# Designing a nanobody against a KfrA DNA-binding domain

The target was a KfrA N-terminal DNA-binding domain-containing protein from Vibrionaceae, and the sequence used may cover only one domain of it.

Target sequence: MASQERTDQLIKLVKKAGSVRKAERIINDFKGVAPTKSSIDRALRGSGTDYSVQCIIDDLTNAIAMTNQD

The binder was a nanobody (VHH) of 125 residues, numbered here sequentially rather than by an antibody scheme.

Starting design: QVQLQESGGGLVQAGGSLRLSCAASGRTSSIEAMGWFRQAPGKEREFVAAILVVTGMTKYVDSVKGRFTISRDNSKNTVYLEMNSLKPEDTAVYYCGAIVPLKLGINRLSNYDYWGQGTQVTVSS

The site combined helical target residues (Lys16, Lys22, Ile26, Phe30, Thr61, Asn62, Ile64, Ala65 and Met66) with a C-terminal loop running from Thr67 to Asp70. Every structure and binding outcome below was computed rather than measured.

Each mutant was built on the running best and compared with it. At first this was the starting design, which could not be placed reliably on the target.

## L52Q/I106Y

For the L52Q/I106Y mutant, predicted affinity fell relative to the running best. Binder Leu52 in CDR2 and Ile106 in CDR3 both gave way to more polar side chains. Neither design had a dependable pose, so contacts could not explain the decline or assign it to either mutation. Both were dropped.

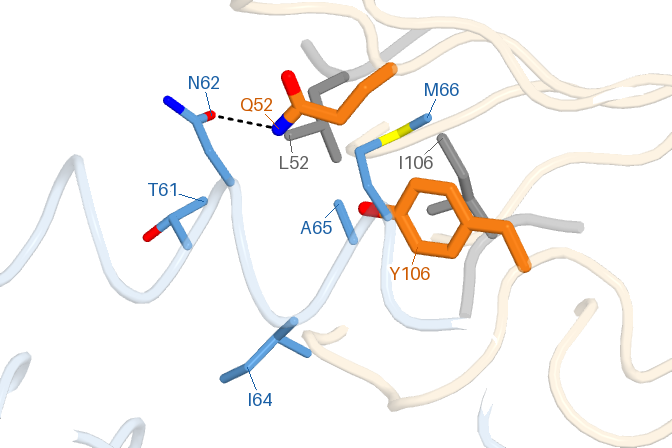
L52Q/I106Y is shown with target Thr61, Asn62, Ile64, Ala65 and Met66, with old side chains in gray, new ones in orange and target residues in blue. Dashes in these pictures mark polar contacts in a single prediction; the text goes by what most predictions agree on, which may be fewer bonds.

## L102V/L104V

After L102V/L104V, the binder was predicted to hold the target more loosely. Two CDR3 leucines became shorter, beta-branched valines. Reduced hydrophobic reach was one possible cause, but the binding geometry remained uncertain, and the pair was discarded.

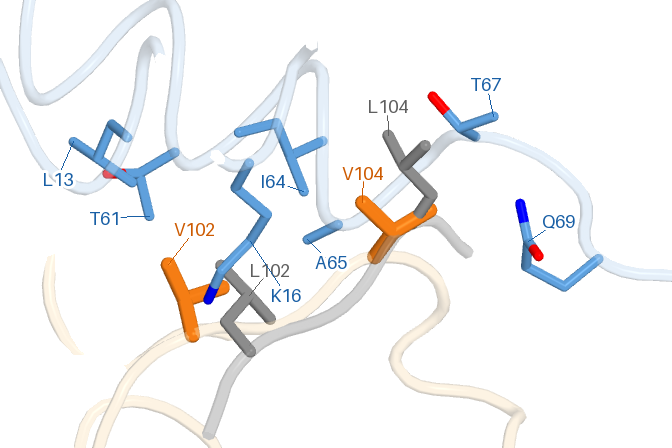
L102V/L104V is shown with target residues including Lys16, Ile64, Ala65 and Thr67.

## K103R

K103R left modelled binding about as it was. The CDR3 mutation conserved a positive charge. This mutant could be placed on the target, but its Arg103 only grazed target Ile64 and Ala65, which offered no charged partner. The starting design remained the running best.

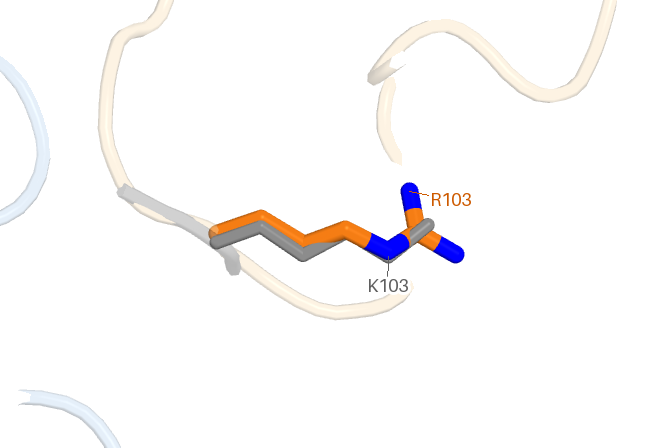
K103R is shown with no target residue near enough to be drawn.

## L104P/N107H

The computed verdict on L104P/N107H was essentially unchanged binding. Proline restricted the CDR3 backbone at binder position 104, while histidine replaced an amide with a ring at 107. With no trustworthy pose before or after, neither effect could be traced, and neither mutation was retained.

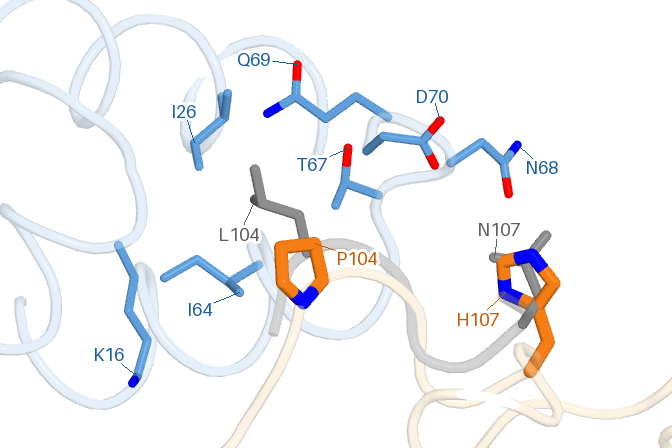
L104P/N107H is shown with target residues including Ile64, Thr67, Asn68 and Gln69.

## L52H

With L52H, predicted affinity went down. There were no reliable contacts to interpret. However, both mutants that put a polar residue at binder position 52 had now lost ground, which suggested a preference for a nonpolar side chain. Leu52 stayed.

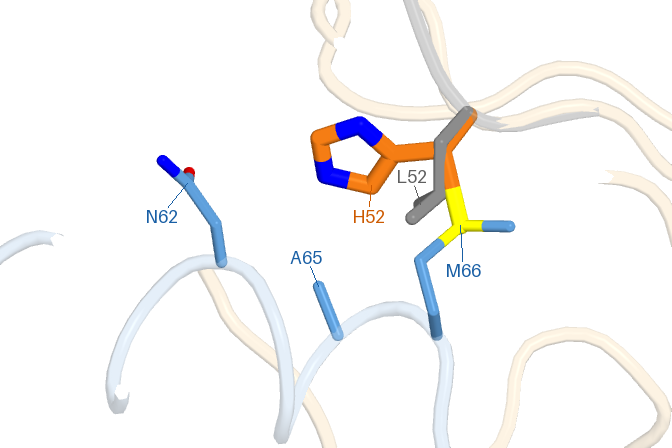
L52H is shown with target Asn62, Ala65 and Met66, with the old binder superimposed on the new pose.

## L104I

After L104I, the binder was expected to hold on about as tightly as the running best. This CDR3 mutation preserved size and hydrophobicity while moving the branch point. The pose stayed unresolved, and the mutation was not adopted.

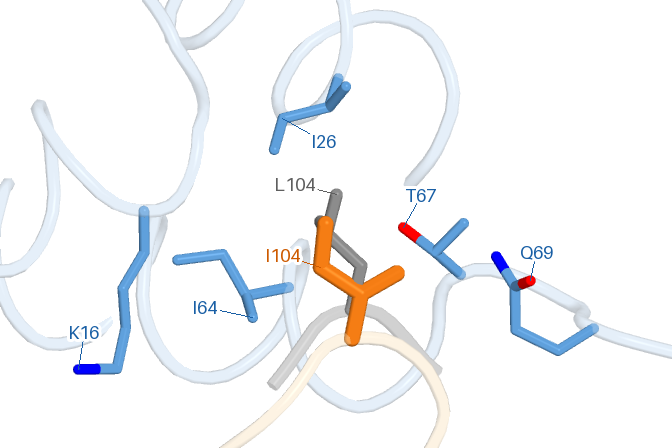
L104I is shown with target Lys16, Ile26, Ile64, Thr67 and Gln69.

## I106M

I106M strengthened predicted binding. The complex now had a credible pose, in which binder Met106 rested against target Ala65 and formed a main-chain hydrogen bond with it. Methionine is flexible and, unlike isoleucine, has no branch beside the backbone, so it may have let CDR3 approach the helix more closely. This mutant became the running best.

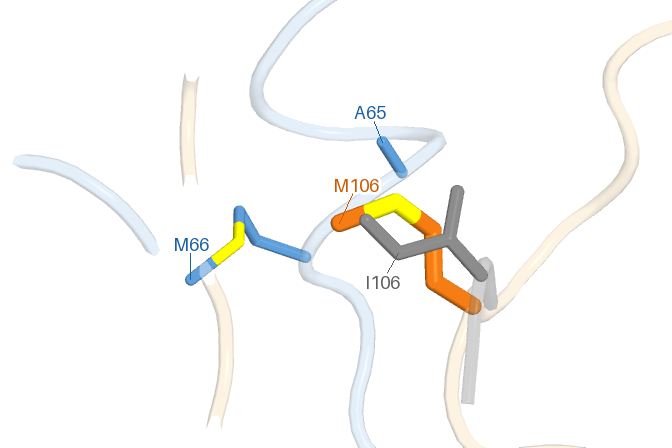
I106M is shown with target Ala65 and Met66.

## M57H

The prediction for M57H was reduced binding. In CDR2, binder Met57 had lain against target Phe30, Asn62 and Met66, whereas histidine reached Phe30 and Asn62 but lost Met66. New packing elsewhere, of binder Leu52 on target Asn62, Leu102 on Thr61 and Leu104 on Gln69, did not compensate. This largely hydrophobic patch probably suited a pliable nonpolar chain better than a polar ring, and Met57 was kept.

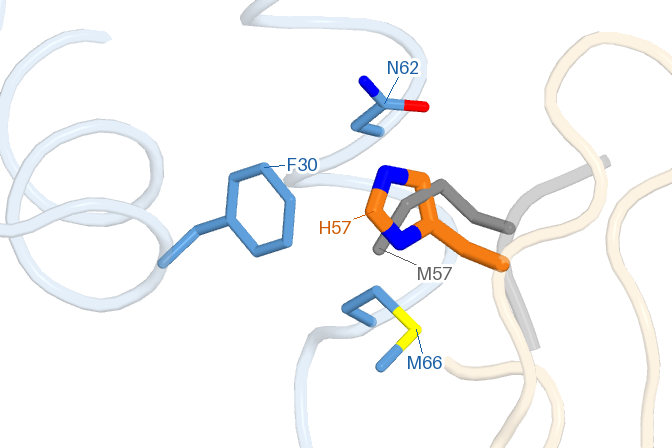
M57H is shown with target Phe30, Asn62 and Met66.

## L102F

For the L102F mutant, computed affinity fell sharply. Binder Leu102 had nestled against target Ile64 and Ala65, while its backbone hydrogen-bonded to Lys16. With phenylalanine, the binder could no longer be placed with confidence. The rigid ring was probably too bulky for that spot, even though it was also hydrophobic. The mutation was rejected.

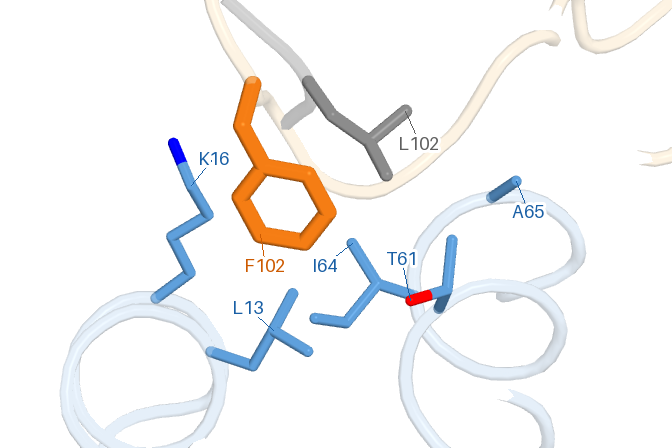
L102F is overlaid on the earlier design's pose, with target Leu13, Lys16, Thr61, Ile64 and Ala65.

## L104I/G105V

After L104I/G105V, the modelled hold on the target was much looser. Binder Leu104 had contacted target Ile64 and Thr67, and Gly105 had made a main-chain hydrogen bond with Ile64. The mutant had no dependable pose. Valine was the likelier cause, since it added bulk where the backbones met and L104I had been neutral alone, although that test used the poorly placed starting design. Neither mutation was kept.

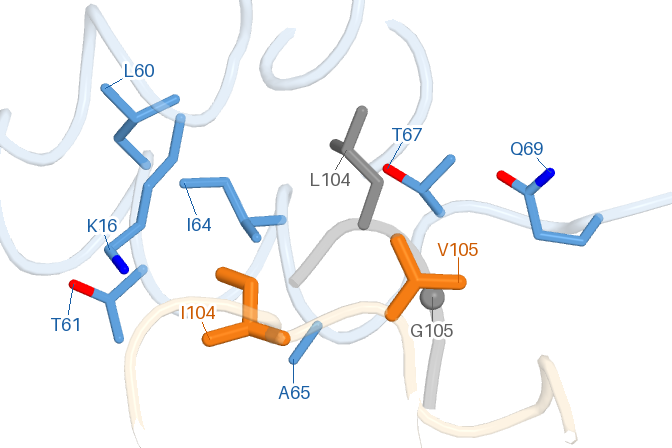
L104I/G105V is overlaid on the earlier design's pose, with target residues including Ile64, Ala65 and Thr67.

## K59R

K59R made little difference to predicted binding. Binder Lys59 in CDR2 had lain against target Met66 and hydrogen-bonded to Asn68. Arginine preserved these contacts and added hydrogen bonds to the backbone of Ala65, Met66 and Thr67. Meanwhile, binder Arg108 traded packing on target Gln69 for a salt bridge with Asp70.

The extra polar contacts brought no net benefit, perhaps because forming them also meant giving up bonds to water. The running best kept Lys59.

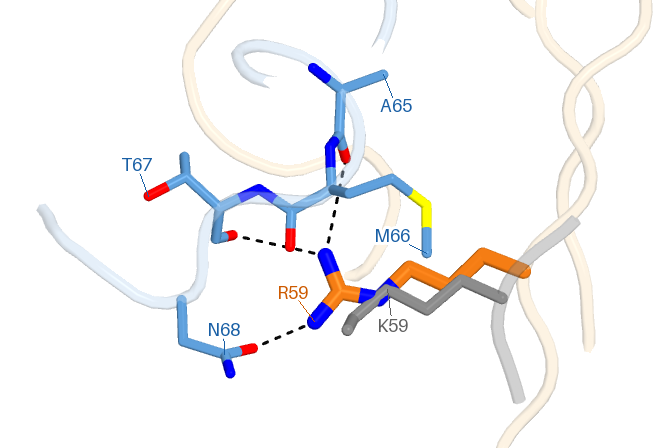
K59R is shown with target Ala65, Met66, Thr67 and Asn68.

## L104M

The computed verdict on L104M was roughly unchanged binding. Methionine maintained the contacts of binder Leu104 with target Ile64 and Thr67 and also reached Ile26. The position appeared to tolerate either hydrophobic shape without rewarding the extra reach, so leucine remained.

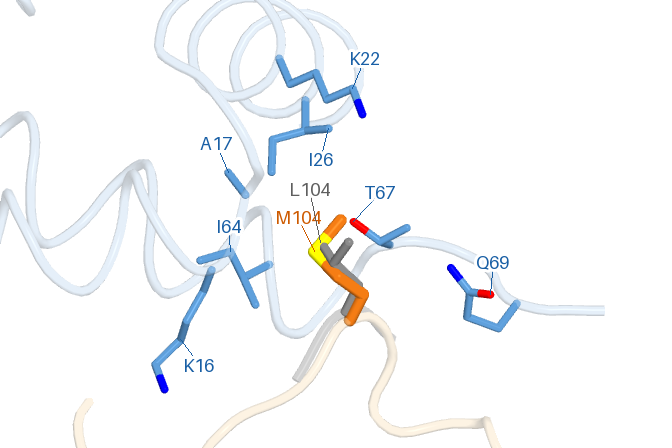
L104M is shown with target residues including Ile26, Ile64 and Thr67.

## N107H

For the N107H mutant, predicted affinity rose. Binder Asn107 had hydrogen-bonded to the backbone of target Gln69, whereas histidine only brushed Thr67 and Asn68. Next door, binder Arg108 gave up packing on Gln69 and formed a salt bridge with target Asp70.

That charge pairing may have helped, but it had also appeared with K59R without a gain, so the contacts did not fully explain the result. N107H joined I106M in the running best.

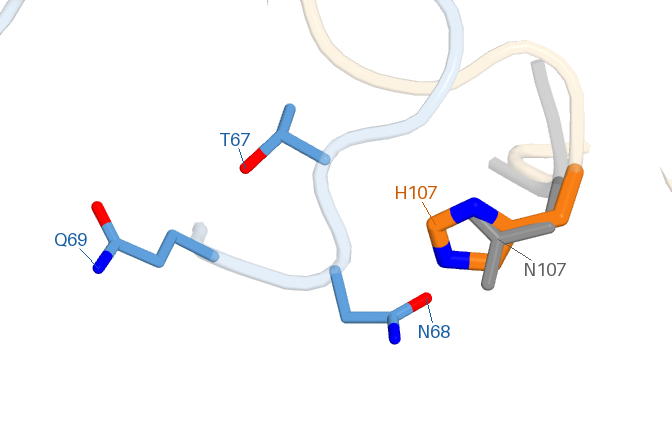
N107H is shown with target Thr67, Asn68 and Gln69.

## M106A/R108Y

After M106A/R108Y, the binder was predicted to hold on far more loosely. Alanine removed most of the side chain that had rested on target Ala65, and tyrosine removed the positive charge that had paired with target Asp70. The pose became unreliable. Either loss could have been responsible, and both mutations were discarded.

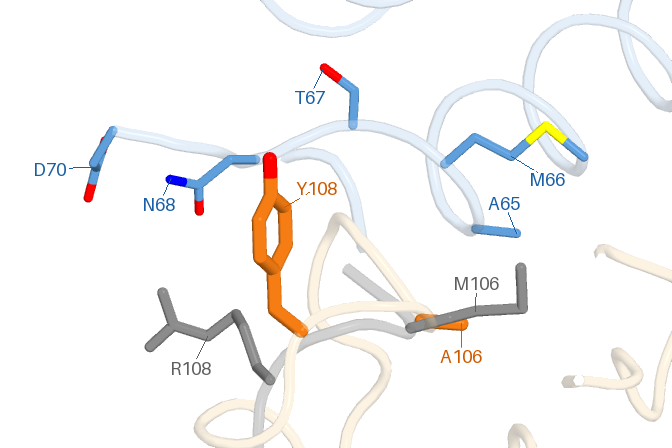
M106A/R108Y is shown with target Ala65, Met66, Thr67, Asn68 and Asp70.

## T58I/V100T

T58I/V100T strengthened modelled binding. Binder position 58 in CDR2 only skimmed target Met66, whether it held threonine or isoleucine, and position 100 in CDR3 had no consistent target contact in either design. Direct contacts therefore did not explain the gain. An effect on loop shape was possible, but neither mutation was tested alone. Both entered the running best.

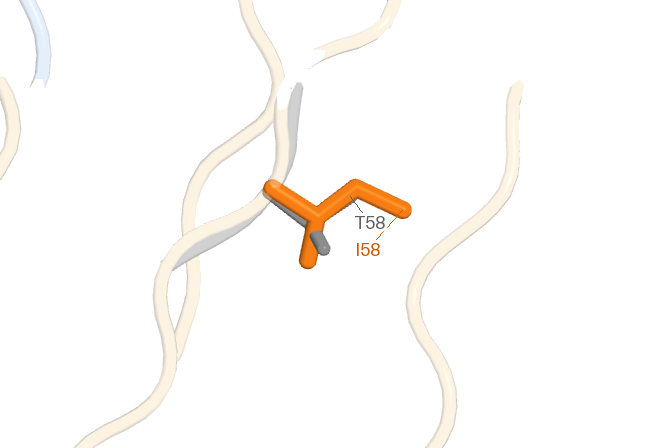
T58I is shown with no target residue near enough to be drawn.

## G105F

The prediction for G105F was greatly reduced binding. Binder Gly105 had formed a main-chain hydrogen bond with target Ile64, and the phenylalanine mutant had no credible pose. Together with the earlier mutant containing G105V, this suggested that the position had little room for a side chain or needed glycine's backbone freedom. Gly105 was retained.

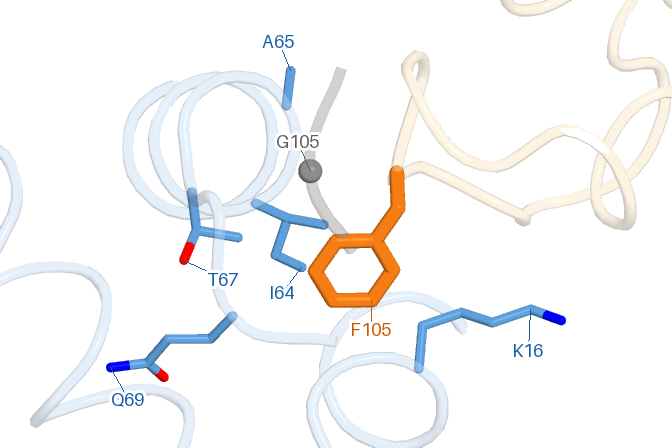
G105F is shown with target Lys16, Ile64, Ala65, Thr67 and Gln69.

## L102I/R108Q

For the L102I/R108Q mutant, predicted affinity dropped steeply. Binder Leu102 had contacted target Ile64 and Ala65, with its backbone bonded to Lys16. Binder Arg108 had hydrogen-bonded to the backbone of Asn68 and Gln69 and paired with Asp70. Isoleucine changed the shape at one anchor, glutamine removed the charge at the other, and the pose became uncertain. Their effects could not be separated, and neither was adopted.

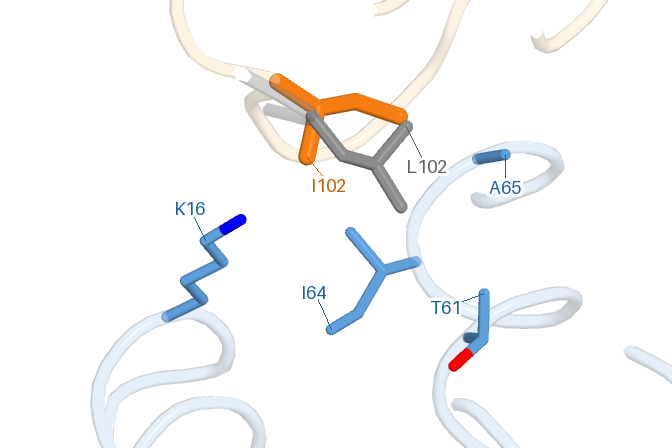
L102I is shown with target Lys16, Thr61, Ile64 and Ala65.

## The final design

The best design overall carried T58I/V100T/I106M/N107H. Its predicted binding was far better than that of the starting design, although confidence in the interface was only moderate.

Final design: QVQLQESGGGLVQAGGSLRLSCAASGRTSSIEAMGWFRQAPGKEREFVAAILVVTGMIKYVDSVKGRFTISRDNSKNTVYLEMNSLKPEDTAVYYCGAITPLKLGMHRLSNYDYWGQGTQVTVSS

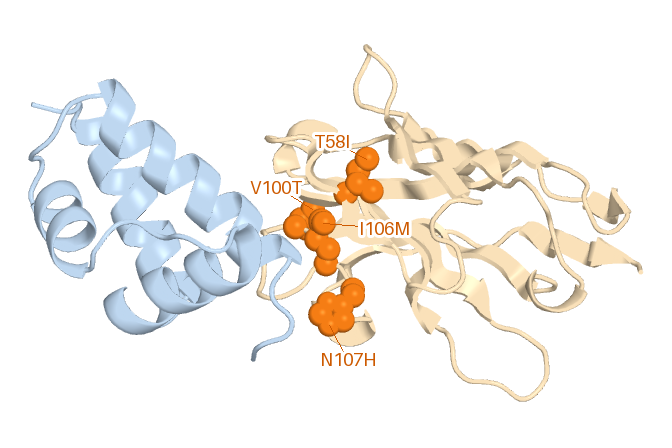
The final complex is shown with the target in pale blue, the binder in pale orange and the side chains that differ from the start as orange spheres.

## What this target wants from a binder

The predictions favored a CDR3 lying close against target Ile64 and Ala65. Binder position 102 preferred leucine, whose backbone also engaged target Lys16, while 104 accepted leucine or methionine. Gly105 and a flexible, hydrophobic Met106 supplied main-chain hydrogen bonds to the helix. Arg108 offered a positive charge to target Asp70, although its contribution was never isolated.

In CDR2, the models favored nonpolar Leu52 against target Thr61 and Ala65, and Met57 against Phe30 and Met66. Binder Thr55 hydrogen-bonded to target Asn62 but was never varied. At position 59, either lysine or arginine could span target Met66 and reach Asn68. His107 and the Ile58/Thr100 pair were also favored, despite having little direct contact.

The predictions argued against polar replacements at binder positions 52 and 57, an aromatic ring at 102 and added bulk at 105. More tentatively, they disfavored beta-branching at 102 and loss of the charge at 108. Extra contacts alone did not ensure better predicted binding, and a close fit along the target's helix appeared to matter more.